Side-chain changes in a nanobody directed at hemerythrin

The target is hemerythrin from Clostridiaceae: MFKWKDEYSCNINEIDNQHKKLLEIGLKLSNIIKDKNDLDHYDEIIEVLRELKEYTIYHFKYEEDLMHRHGYKELNGHRLTHEIFVNKIIEIENKDIDENQQKVTIEILTFIADWIENHILKVDHMYKDFLNEKGVF

The starting binder is a nanobody, numbered sequentially along its chain: EVQLVESGGGLVQPGGSLRLSCAASGYTGSFYLMGWYRQAPGKGREFVAAILSNGWTYYADSVKGRFTISRDNSKNTVYLQMNSLRAEDTAVYYCAAIPDGKPFKLYWGQGTQVTVSS

Folding the sequences together gives this model.
């Protein structure tokens, strides 16, 4: 979970670097949740979720600007998936999760892991060949 | 080829309810996203609601609390329950879907008219 694989590469250096960073932040969250001491990690979890949200917004802006500058025709569908994820993270941040953190955070972690992998492997790979043809590496 | 067919539109009084349905065909896999957009006369197409394959939902602010989106994955069908309808909800409602796979593309239905008038 949250480990870079060579198949994730979009053959665009900056995109790959940003994807690796997203995976790093996800790994940080995973490590906090897997700490077996049953300690209350609420503050650490919220801080990492905020870091994830901020970096994700940055990453999505970078992708959308890149797609826009080169005229990628499926930009609007891609942007919609970005908006949905960001709004979900905001929704999670606004919930009061301090009572049942362990179960809820495991479910959230699983969702985030699945979403990041789908985003990298499926969503972003749709623009890979188009951008590479335009000389973007 | 993905085809989306909407149904359930019609004329309704303010405060009334309608339920829209959209069946998807022409694709053997699942859909990553299904949802609804609408277009009022003289305006651009605007987002209404979406539901992801994992059940997560997202609503435009103008419809939160009044509209409920749901999906039946076994039928590749998305529904929009519209309650407390207002005159400003009058529009052509378009089904939208993104396959979970290639091509990752937002597909559109032909639309169904919803008219809220006393």
């Amino acid at each position: 979970m949250f480990k870079w694989k060579d198949e994730y590469s979009c053959n665009i250096n900056e995109i790959d670097n940003q994807h690796k960073k997203l995976l790093e932040i996800g790994l940080k969250l995973s490590n906090i949740i897997k700490d077996k001491n049953d300690l209350d990690h609420y503050d650490e979890i919220i801080e990492v979720l905020r870091e994830l949200k901020e970096y994700t917004i940055y990453h999505f802006k970078y992708e959308e600007d890149l797609m826009h500058r080169h005229g990628y025709k499926e930009l609007n569908g891609h942007r919609l998936t970005h908006e949905i994820f960001v709004n979900k993270i905001i929704e999670i941040e606004n919930k009061d999760i301090d009572e049942n953190q362990q179960k809820v955070t495991i479910e959230i972690l699983t969702f985030i892991a699945d979403w990041i992998e789908n985003h990298i492997l499926k969503v972003d790979h749709m623009y890979k060949d188009f951008l590479n043809e335009k000389g973007v590496f | 080829e993905v085809q989306l067919v909407e149904s359930g539109g019609g004329l309704v009084q303010p405060g009334g309810s309608l339920r829209l349905s959209c069946a998807a065909s022409g694709y053997t896999g699942s859909f990553y996203l299904m949802g609804w957009y609408r277009q009022a006369p003289g305006k651009g197409r605007e987002f209404v609601a979406a539901i992801l394959s994992n059940g997560w939902t997202y609503y435009a602010d103008s419809v939160k609390g009044r509209f409920t989106i749901s999906r039946d994955n076994s039928k590749n069908t998305v529904y929009l329950q519209m309650n407390s309808l207002r005159a400003e909800d009058t529009a052509v409602y378009y089904c939208a879907a993104i396959p979970d796979g290639k091509p990752f593309k937002l597909y559109w239905g032909q639309g169904t008219q919803v008219t809220v008038s006393s």

All structures and binding outcomes described here are computed predictions, and none comes from an experiment.

Trial 1. L33F replaces a leucine in the binder's CDR1 loop with a larger, aromatic side chain. The starting design, which is the first incumbent, has no reliable placement on the target, so the leucine has no assignable partners. For mutant L33F, predicted target binding is diminished. The variant cannot be placed reliably either, which leaves the result without a structural explanation, and L33 stays.

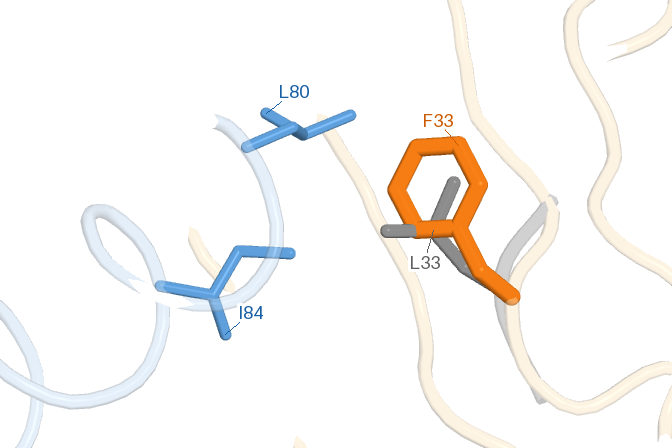
The L33F change, with the old side chain in gray, the new one in orange, and target residues L80 and I84 in blue. The close-ups each come from a single predicted structure, whose polar contacts are dashed; the discussion ignores those that don't recur across predictions.

Trial 2. K105N exchanges a positively charged CDR3 lysine, whose contacts are likewise undefined, for a shorter, neutral amide. The K105N variant is predicted to show weaker binding than the incumbent. Its position on the target remains uncertain, so the cost cannot be traced to any interaction. The lysine is kept.

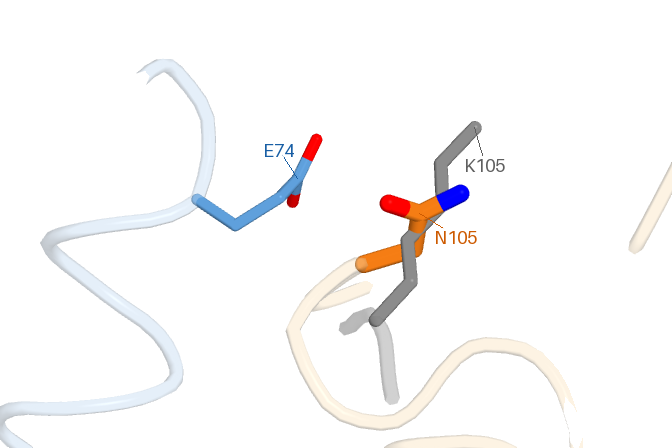
The K105N change, shown with target residue E74.

Trial 3. I98N puts a polar amide in place of a hydrophobic CDR3 isoleucine that has no established partner. With I98N, the design likely ranks below the incumbent as a binder. Again no dependable binding geometry emerges to explain why, and the change is dropped.

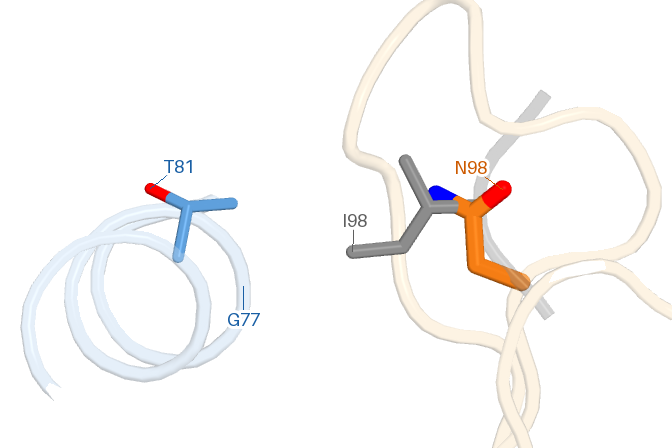
The I98N change, shown with target residues G77 and T81.

Trial 4. S53W replaces a small CDR2 serine, also without defined contacts, with tryptophan. The takeaway for S53W is that predicted binding improves. The binder now adopts a credible pose, with W53 lying against target W115 and N118. The broad indole ring probably supplies a packing surface on this helix that serine is too small to offer. The S53W variant becomes the incumbent.

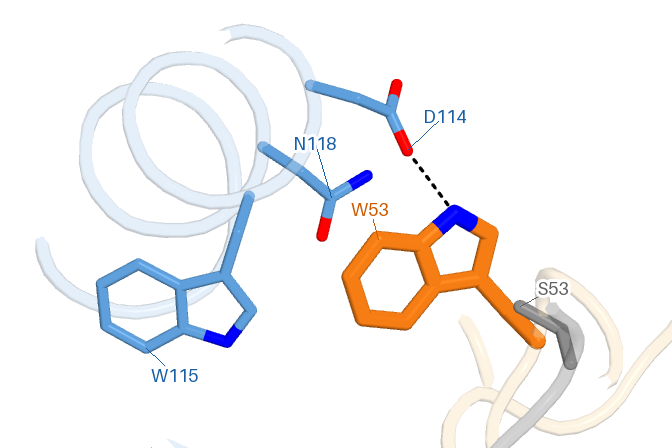
The S53W change, shown with target residues D114, W115 and N118.

Trial 5. F104Y adds a hydroxyl to a CDR3 phenylalanine that rests against target T81, V123 and M126. One would expect the F104Y variant to bind the target more weakly than the incumbent. The modelled complex loses its well-defined arrangement, so no contacts can be assigned to the tyrosine. The hydroxyl may be hard to accommodate in this largely nonpolar patch as the binder currently sits. The change is not adopted.

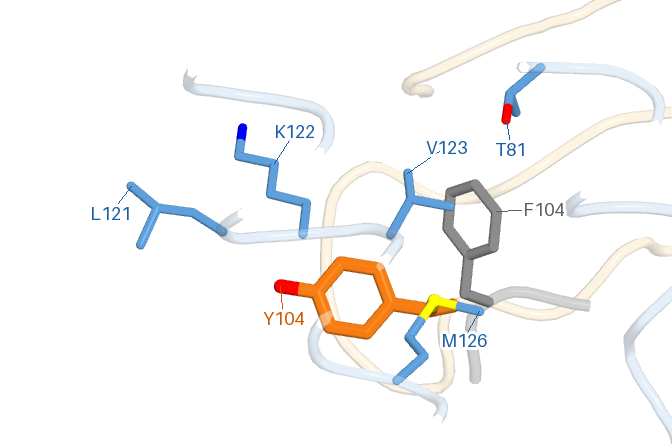
The F104Y change, shown with target residues T81, K122, V123 and M126.

Trial 6. A50P introduces proline at the start of CDR2, where alanine only grazes target I84. For mutant A50P, predicted target binding is enhanced. P50 makes fuller contact with that isoleucine, and binder Y58 now packs against it too. The compact proline ring plausibly fills space beside the hydrophobic target side chain, and its restricted backbone may help position nearby residues. The incumbent is now A50P/S53W.

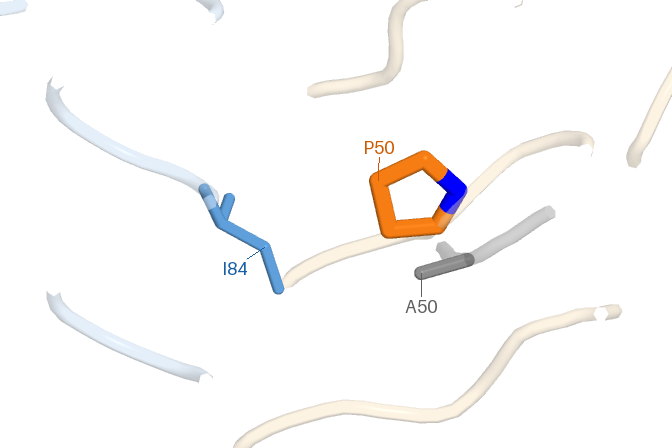
The A50P change, shown with target residue I84.

Trial 7. L52Y substitutes tyrosine for a CDR2 leucine that also touches target I84. The L52Y variant is expected to show weaker binding than the incumbent. Y52 keeps that contact and reaches target W115, but binder W53 loses its own packing on W115. The larger ring seems to compete with its neighbor for the same surface, so the new contact displaces an existing one. L52 is retained.

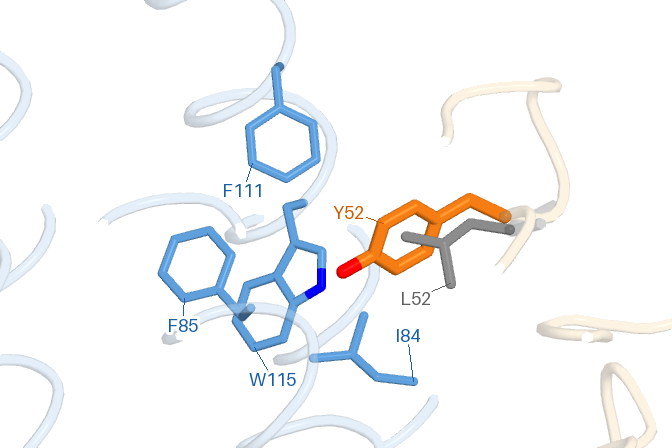
The L52Y change, shown with target residues I84, F85, F111 and W115.

Trial 8. W53S returns serine to the CDR2 position where tryptophan now lies across target D114, W115 and N118. With W53S, the design likely ranks below the incumbent. The serine finds no lasting partner. Farther away, the backbone hydrogen bond from binder T57 to target K88 disappears, as does the salt bridge between binder K64 and target E91. These distant losses suggest that the tryptophan helps to seat the binder as a whole, and it stays.

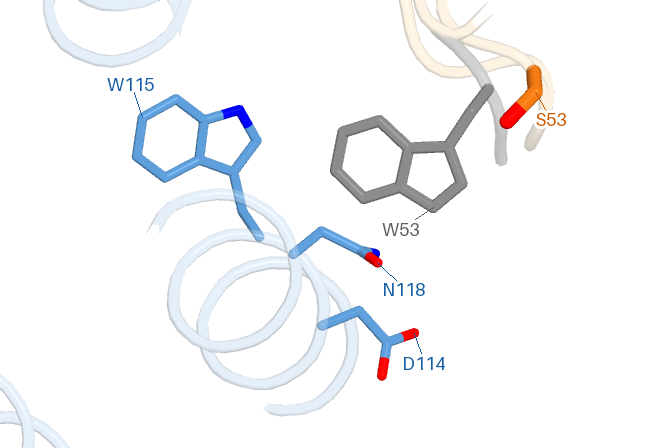
The W53S change, shown with target residues D114, W115 and N118.

Trial 9. D100Y replaces a CDR3 aspartate that forms a salt bridge with target K122. The takeaway for D100Y is that predicted binding holds about steady. The tyrosine packs against target K122 and forms a hydrogen bond with target N118. Lysine offers a hydrocarbon stem as well as a charged tip, and the new interactions apparently make up for the lost ion pair. With no clear gain, the incumbent keeps D100.

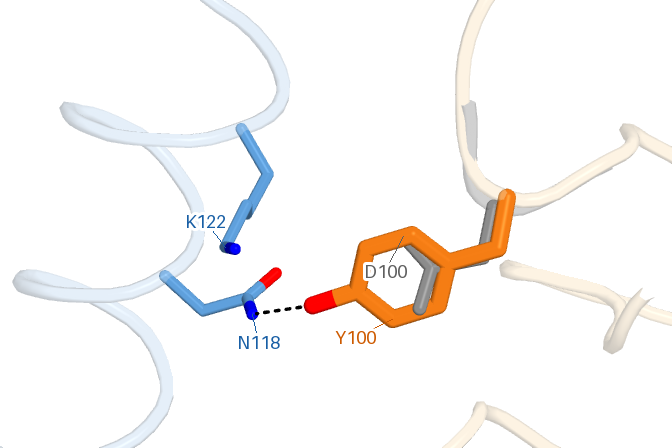
The D100Y change, shown with target residues N118 and K122.

Trial 10. L52Q puts glutamine in place of the CDR2 leucine that rests on target I84. One would expect the L52Q variant to bind about as tightly as the incumbent. Q52 maintains the packing on I84 and adds a hydrogen bond to target W115. A slender, flexible side chain seems to fit here without disturbing binder W53 as tyrosine does, although the hydrogen bond may only repay the cost of removing water from the amide. The incumbent is unchanged.

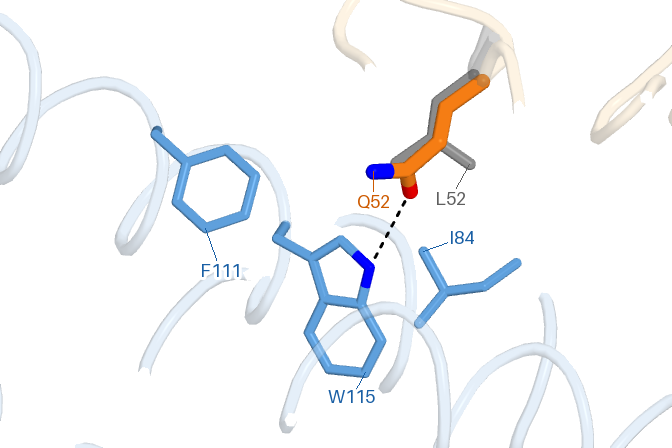
The L52Q change, shown with target residues I84, F111 and W115.

Trial 11. F104I exchanges the CDR3 phenylalanine, still in contact with target T81, V123 and M126, for a smaller, branched hydrophobe. For mutant F104I, predicted target binding is diminished. Isoleucine holds on to V123 and M126 but no longer reaches T81. Also lost are the hydrogen bonds from binder T57 and Y58 to target K88 and N87, respectively, and the salt bridge from binder K64 to target E91. Hydrophobicity alone appears insufficient, and the reach of a ring may help keep the rest of the interface aligned. The change is discarded.

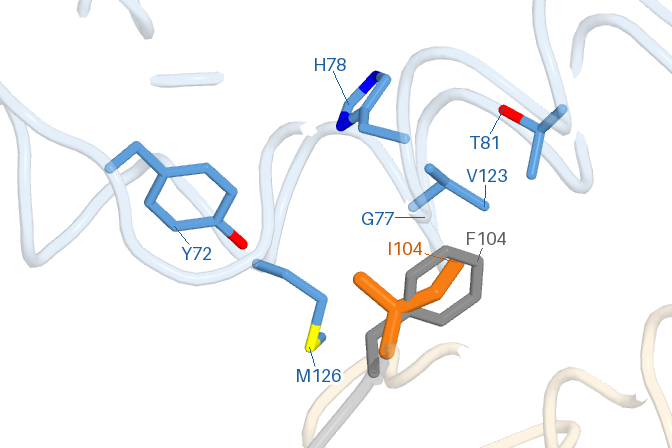
The F104I change, shown with target residues including T81, V123 and M126.

Trial 12. Y58W alters a CDR2 tyrosine that packs against target I84, N87 and K88 and forms a hydrogen bond with N87. The Y58W variant is predicted to show stronger binding than the incumbent. W58 forms a hydrogen bond with the backbone of target I84 and packs against I84, K88 and F111. Elsewhere, binder Y32, F47 and W108 gain contact with target K122, N87 and L80, respectively. In exchange, binder L52 leaves target I84, binder W53 leaves target D114, and binder T57 loses its backbone hydrogen bond to target K88. The indole probably suits this site by combining a wide nonpolar face with a hydrogen-bond donor, though the broader rearrangement may contribute. The incumbent becomes A50P/S53W/Y58W.

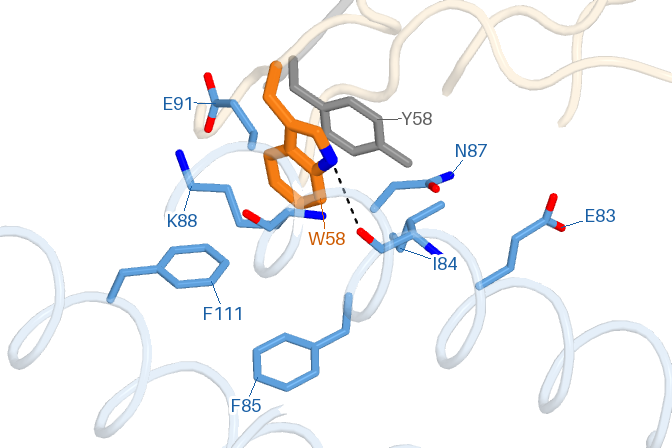
The Y58W change, shown with target residues including I84, N87, K88 and F111.

Trial 13. W53N replaces the CDR2 tryptophan, which in this incumbent packs against target N118, with asparagine. With W53N, the design likely ranks far below the incumbent. The binder can no longer be placed on the target with any certainty. An amide could in principle form hydrogen bonds with the polar residues nearby, but it appears to be no substitute for the large ring. W53 is kept.

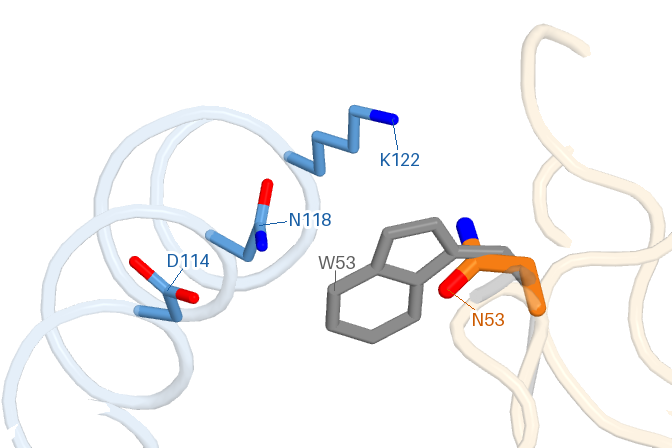
The W53N change, shown with target residues D114, N118 and K122.

Trial 14. W53T puts a short, branched alcohol in place of the same tryptophan beside target N118. The takeaway for W53T is that predicted binding deteriorates sharply. Threonine makes no persistent contact, and binder Y32 and W108 come away from target K122 and L80, respectively. Serine, asparagine and threonine all fall short here, which supports the inference that a large packing surface at this position steadies the wider interface. The tryptophan again stays.

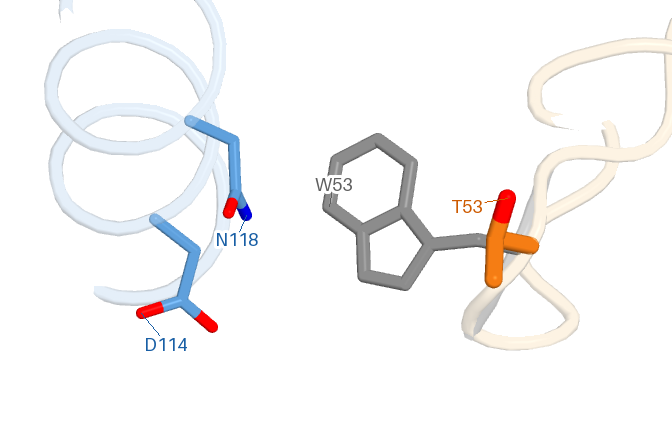
The W53T change, shown with target residues D114 and N118.

Trial 15. F104Y adds a hydroxyl to the CDR3 phenylalanine of the present incumbent, where the ring touches target T81, V123 and M126. One would expect this variant to bind the target more tightly than the incumbent. Y104 lies against target K122 and M126, and binder L33 gains contact with target L80, while binder I98 and L106 lose their respective contacts with target G77 and N76. The same change is unfavorable in trial 5, before A50P and Y58W are present. One or both may allow the ring to settle where its hydroxyl is tolerated, but the trials do not separate their roles. F104Y is carried forward.

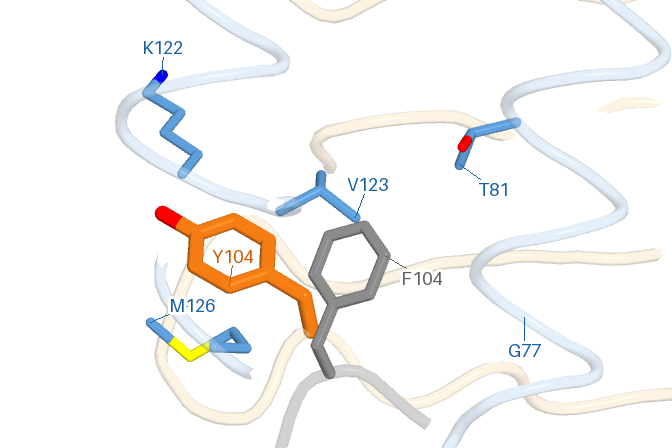
The F104Y change, shown with target residues G77, T81, K122, V123 and M126.

Trial 16. K102L substitutes leucine for a CDR3 lysine that leans on target M126. For mutant K102L, predicted target binding is diminished. Leucine touches the same methionine, so the contacts do not account for the difference. Lysine may be better suited to a partly exposed site, where its stem can pack while its charge stays in water. K102 remains.

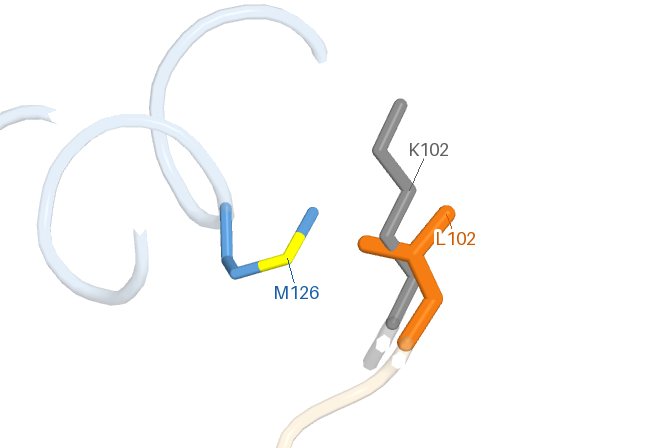
The K102L change, shown with target residue M126.

Trial 17. Y32W enlarges a CDR1 tyrosine that packs against target K122 and V123. The Y32W variant is expected to show much weaker binding than the incumbent. W32 forms a hydrogen bond with target D114 and lies against target W115, N118 and K122. Binder L33 moves from target L80 and I84 to W115, while binder W53 loses its contact with that tryptophan. The new ring is well supplied with partners, but it seems to draw the binder into a different pose at the expense of more valuable hydrophobic packing. Y32 is retained.

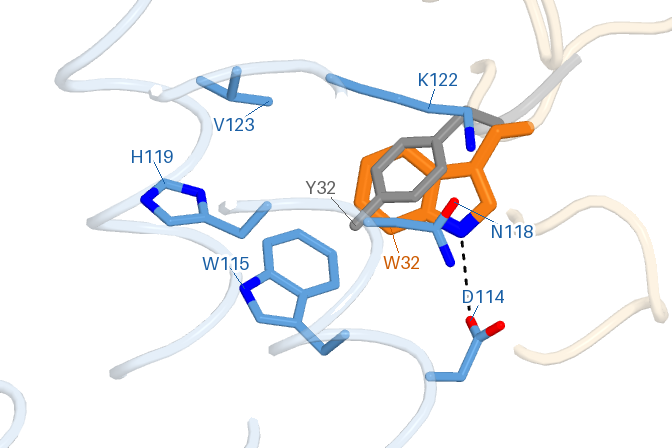
The Y32W change, with the old binder laid onto the new pose, shown with target residues including D114, W115, N118 and K122.

Trial 18. K105H replaces a CDR3 lysine that rests against target E74 with histidine. With K105H, the design likely ranks alongside the incumbent. H105 keeps the packing and adds a hydrogen bond to E74, while binder I98 and P103 gain contact with target G77 and E74, respectively. The added contacts bring no clear benefit, perhaps because water competes well for a glutamate on a target loop. The incumbent keeps K105.

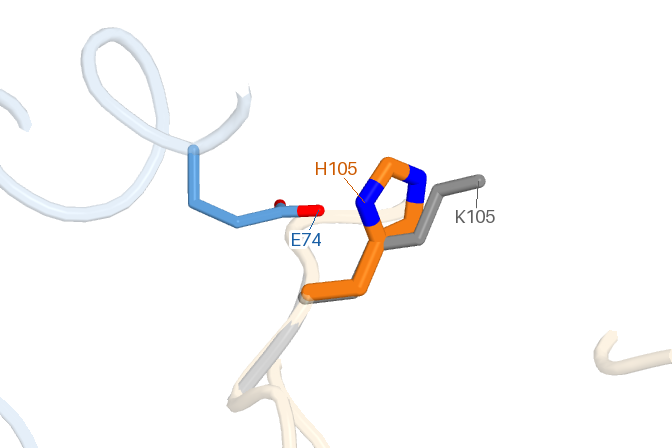
The K105H change, shown with target residue E74.

The best design overall is A50P/S53W/Y58W/F104Y, which is predicted to bind far better than the starting nanobody and has a confidently modelled interface.

Its sequence is: EVQLVESGGGLVQPGGSLRLSCAASGYTGSFYLMGWYRQAPGKGREFVAPILWNGWTWYADSVKGRFTISRDNSKNTVYLQMNSLRAEDTAVYYCAAIPDGKPYKLYWGQGTQVTVSS

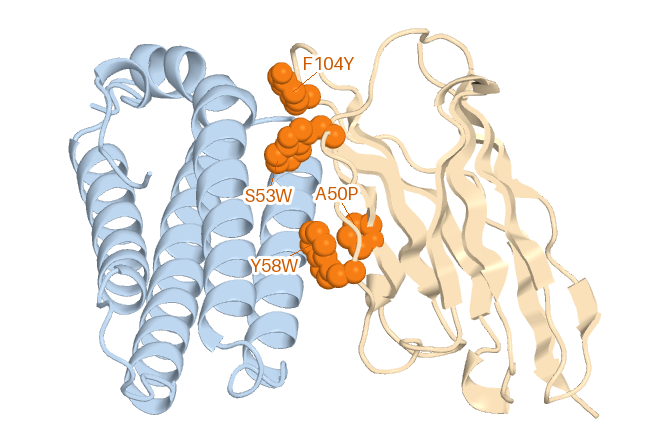
The whole final complex, with the target in pale blue, the binder in pale orange, and the side chains that differ from the start as orange spheres.

Against this target, the predictions favor broad packing on a helical surface, with CDR2 playing a central part. Binder position 53 calls for tryptophan against target W115 and N118. Position 58 prefers tryptophan to tyrosine, covering target I84, K88 and F111 and forming a hydrogen bond with the I84 backbone. Proline at binder position 50 adds packing on I84, which binder L33 and F47 also touch. Binder L52 and W56 meet target F111, and binder L33, Y37, L106 and W108 gather around target L80.

Around target K122, V123 and M126, the favored binder residues are tyrosine at 32, lysine at 102 and an aromatic ring at 104, where tyrosine is preferred only in the background containing P50 and W58. Polar links complete the modelled interface: binder Y37 forms a hydrogen bond with target E83, and binder K64 and D100 form salt bridges with target E91 and K122. Of these, only D100 is varied, and tyrosine serves about as well there. Glutamine at binder position 52 and histidine at 105 are similarly tolerated without clear gain.

Above all, the predictions disfavor small polar residues at binder position 53 and tryptophan at 32. They also argue against tyrosine at 52, leucine at 102 and isoleucine at 104. An extra contact or hydrogen bond is not enough by itself, and a larger side chain is best judged by what happens to its neighbors, especially the packing of binder W53 on target W115 and N118.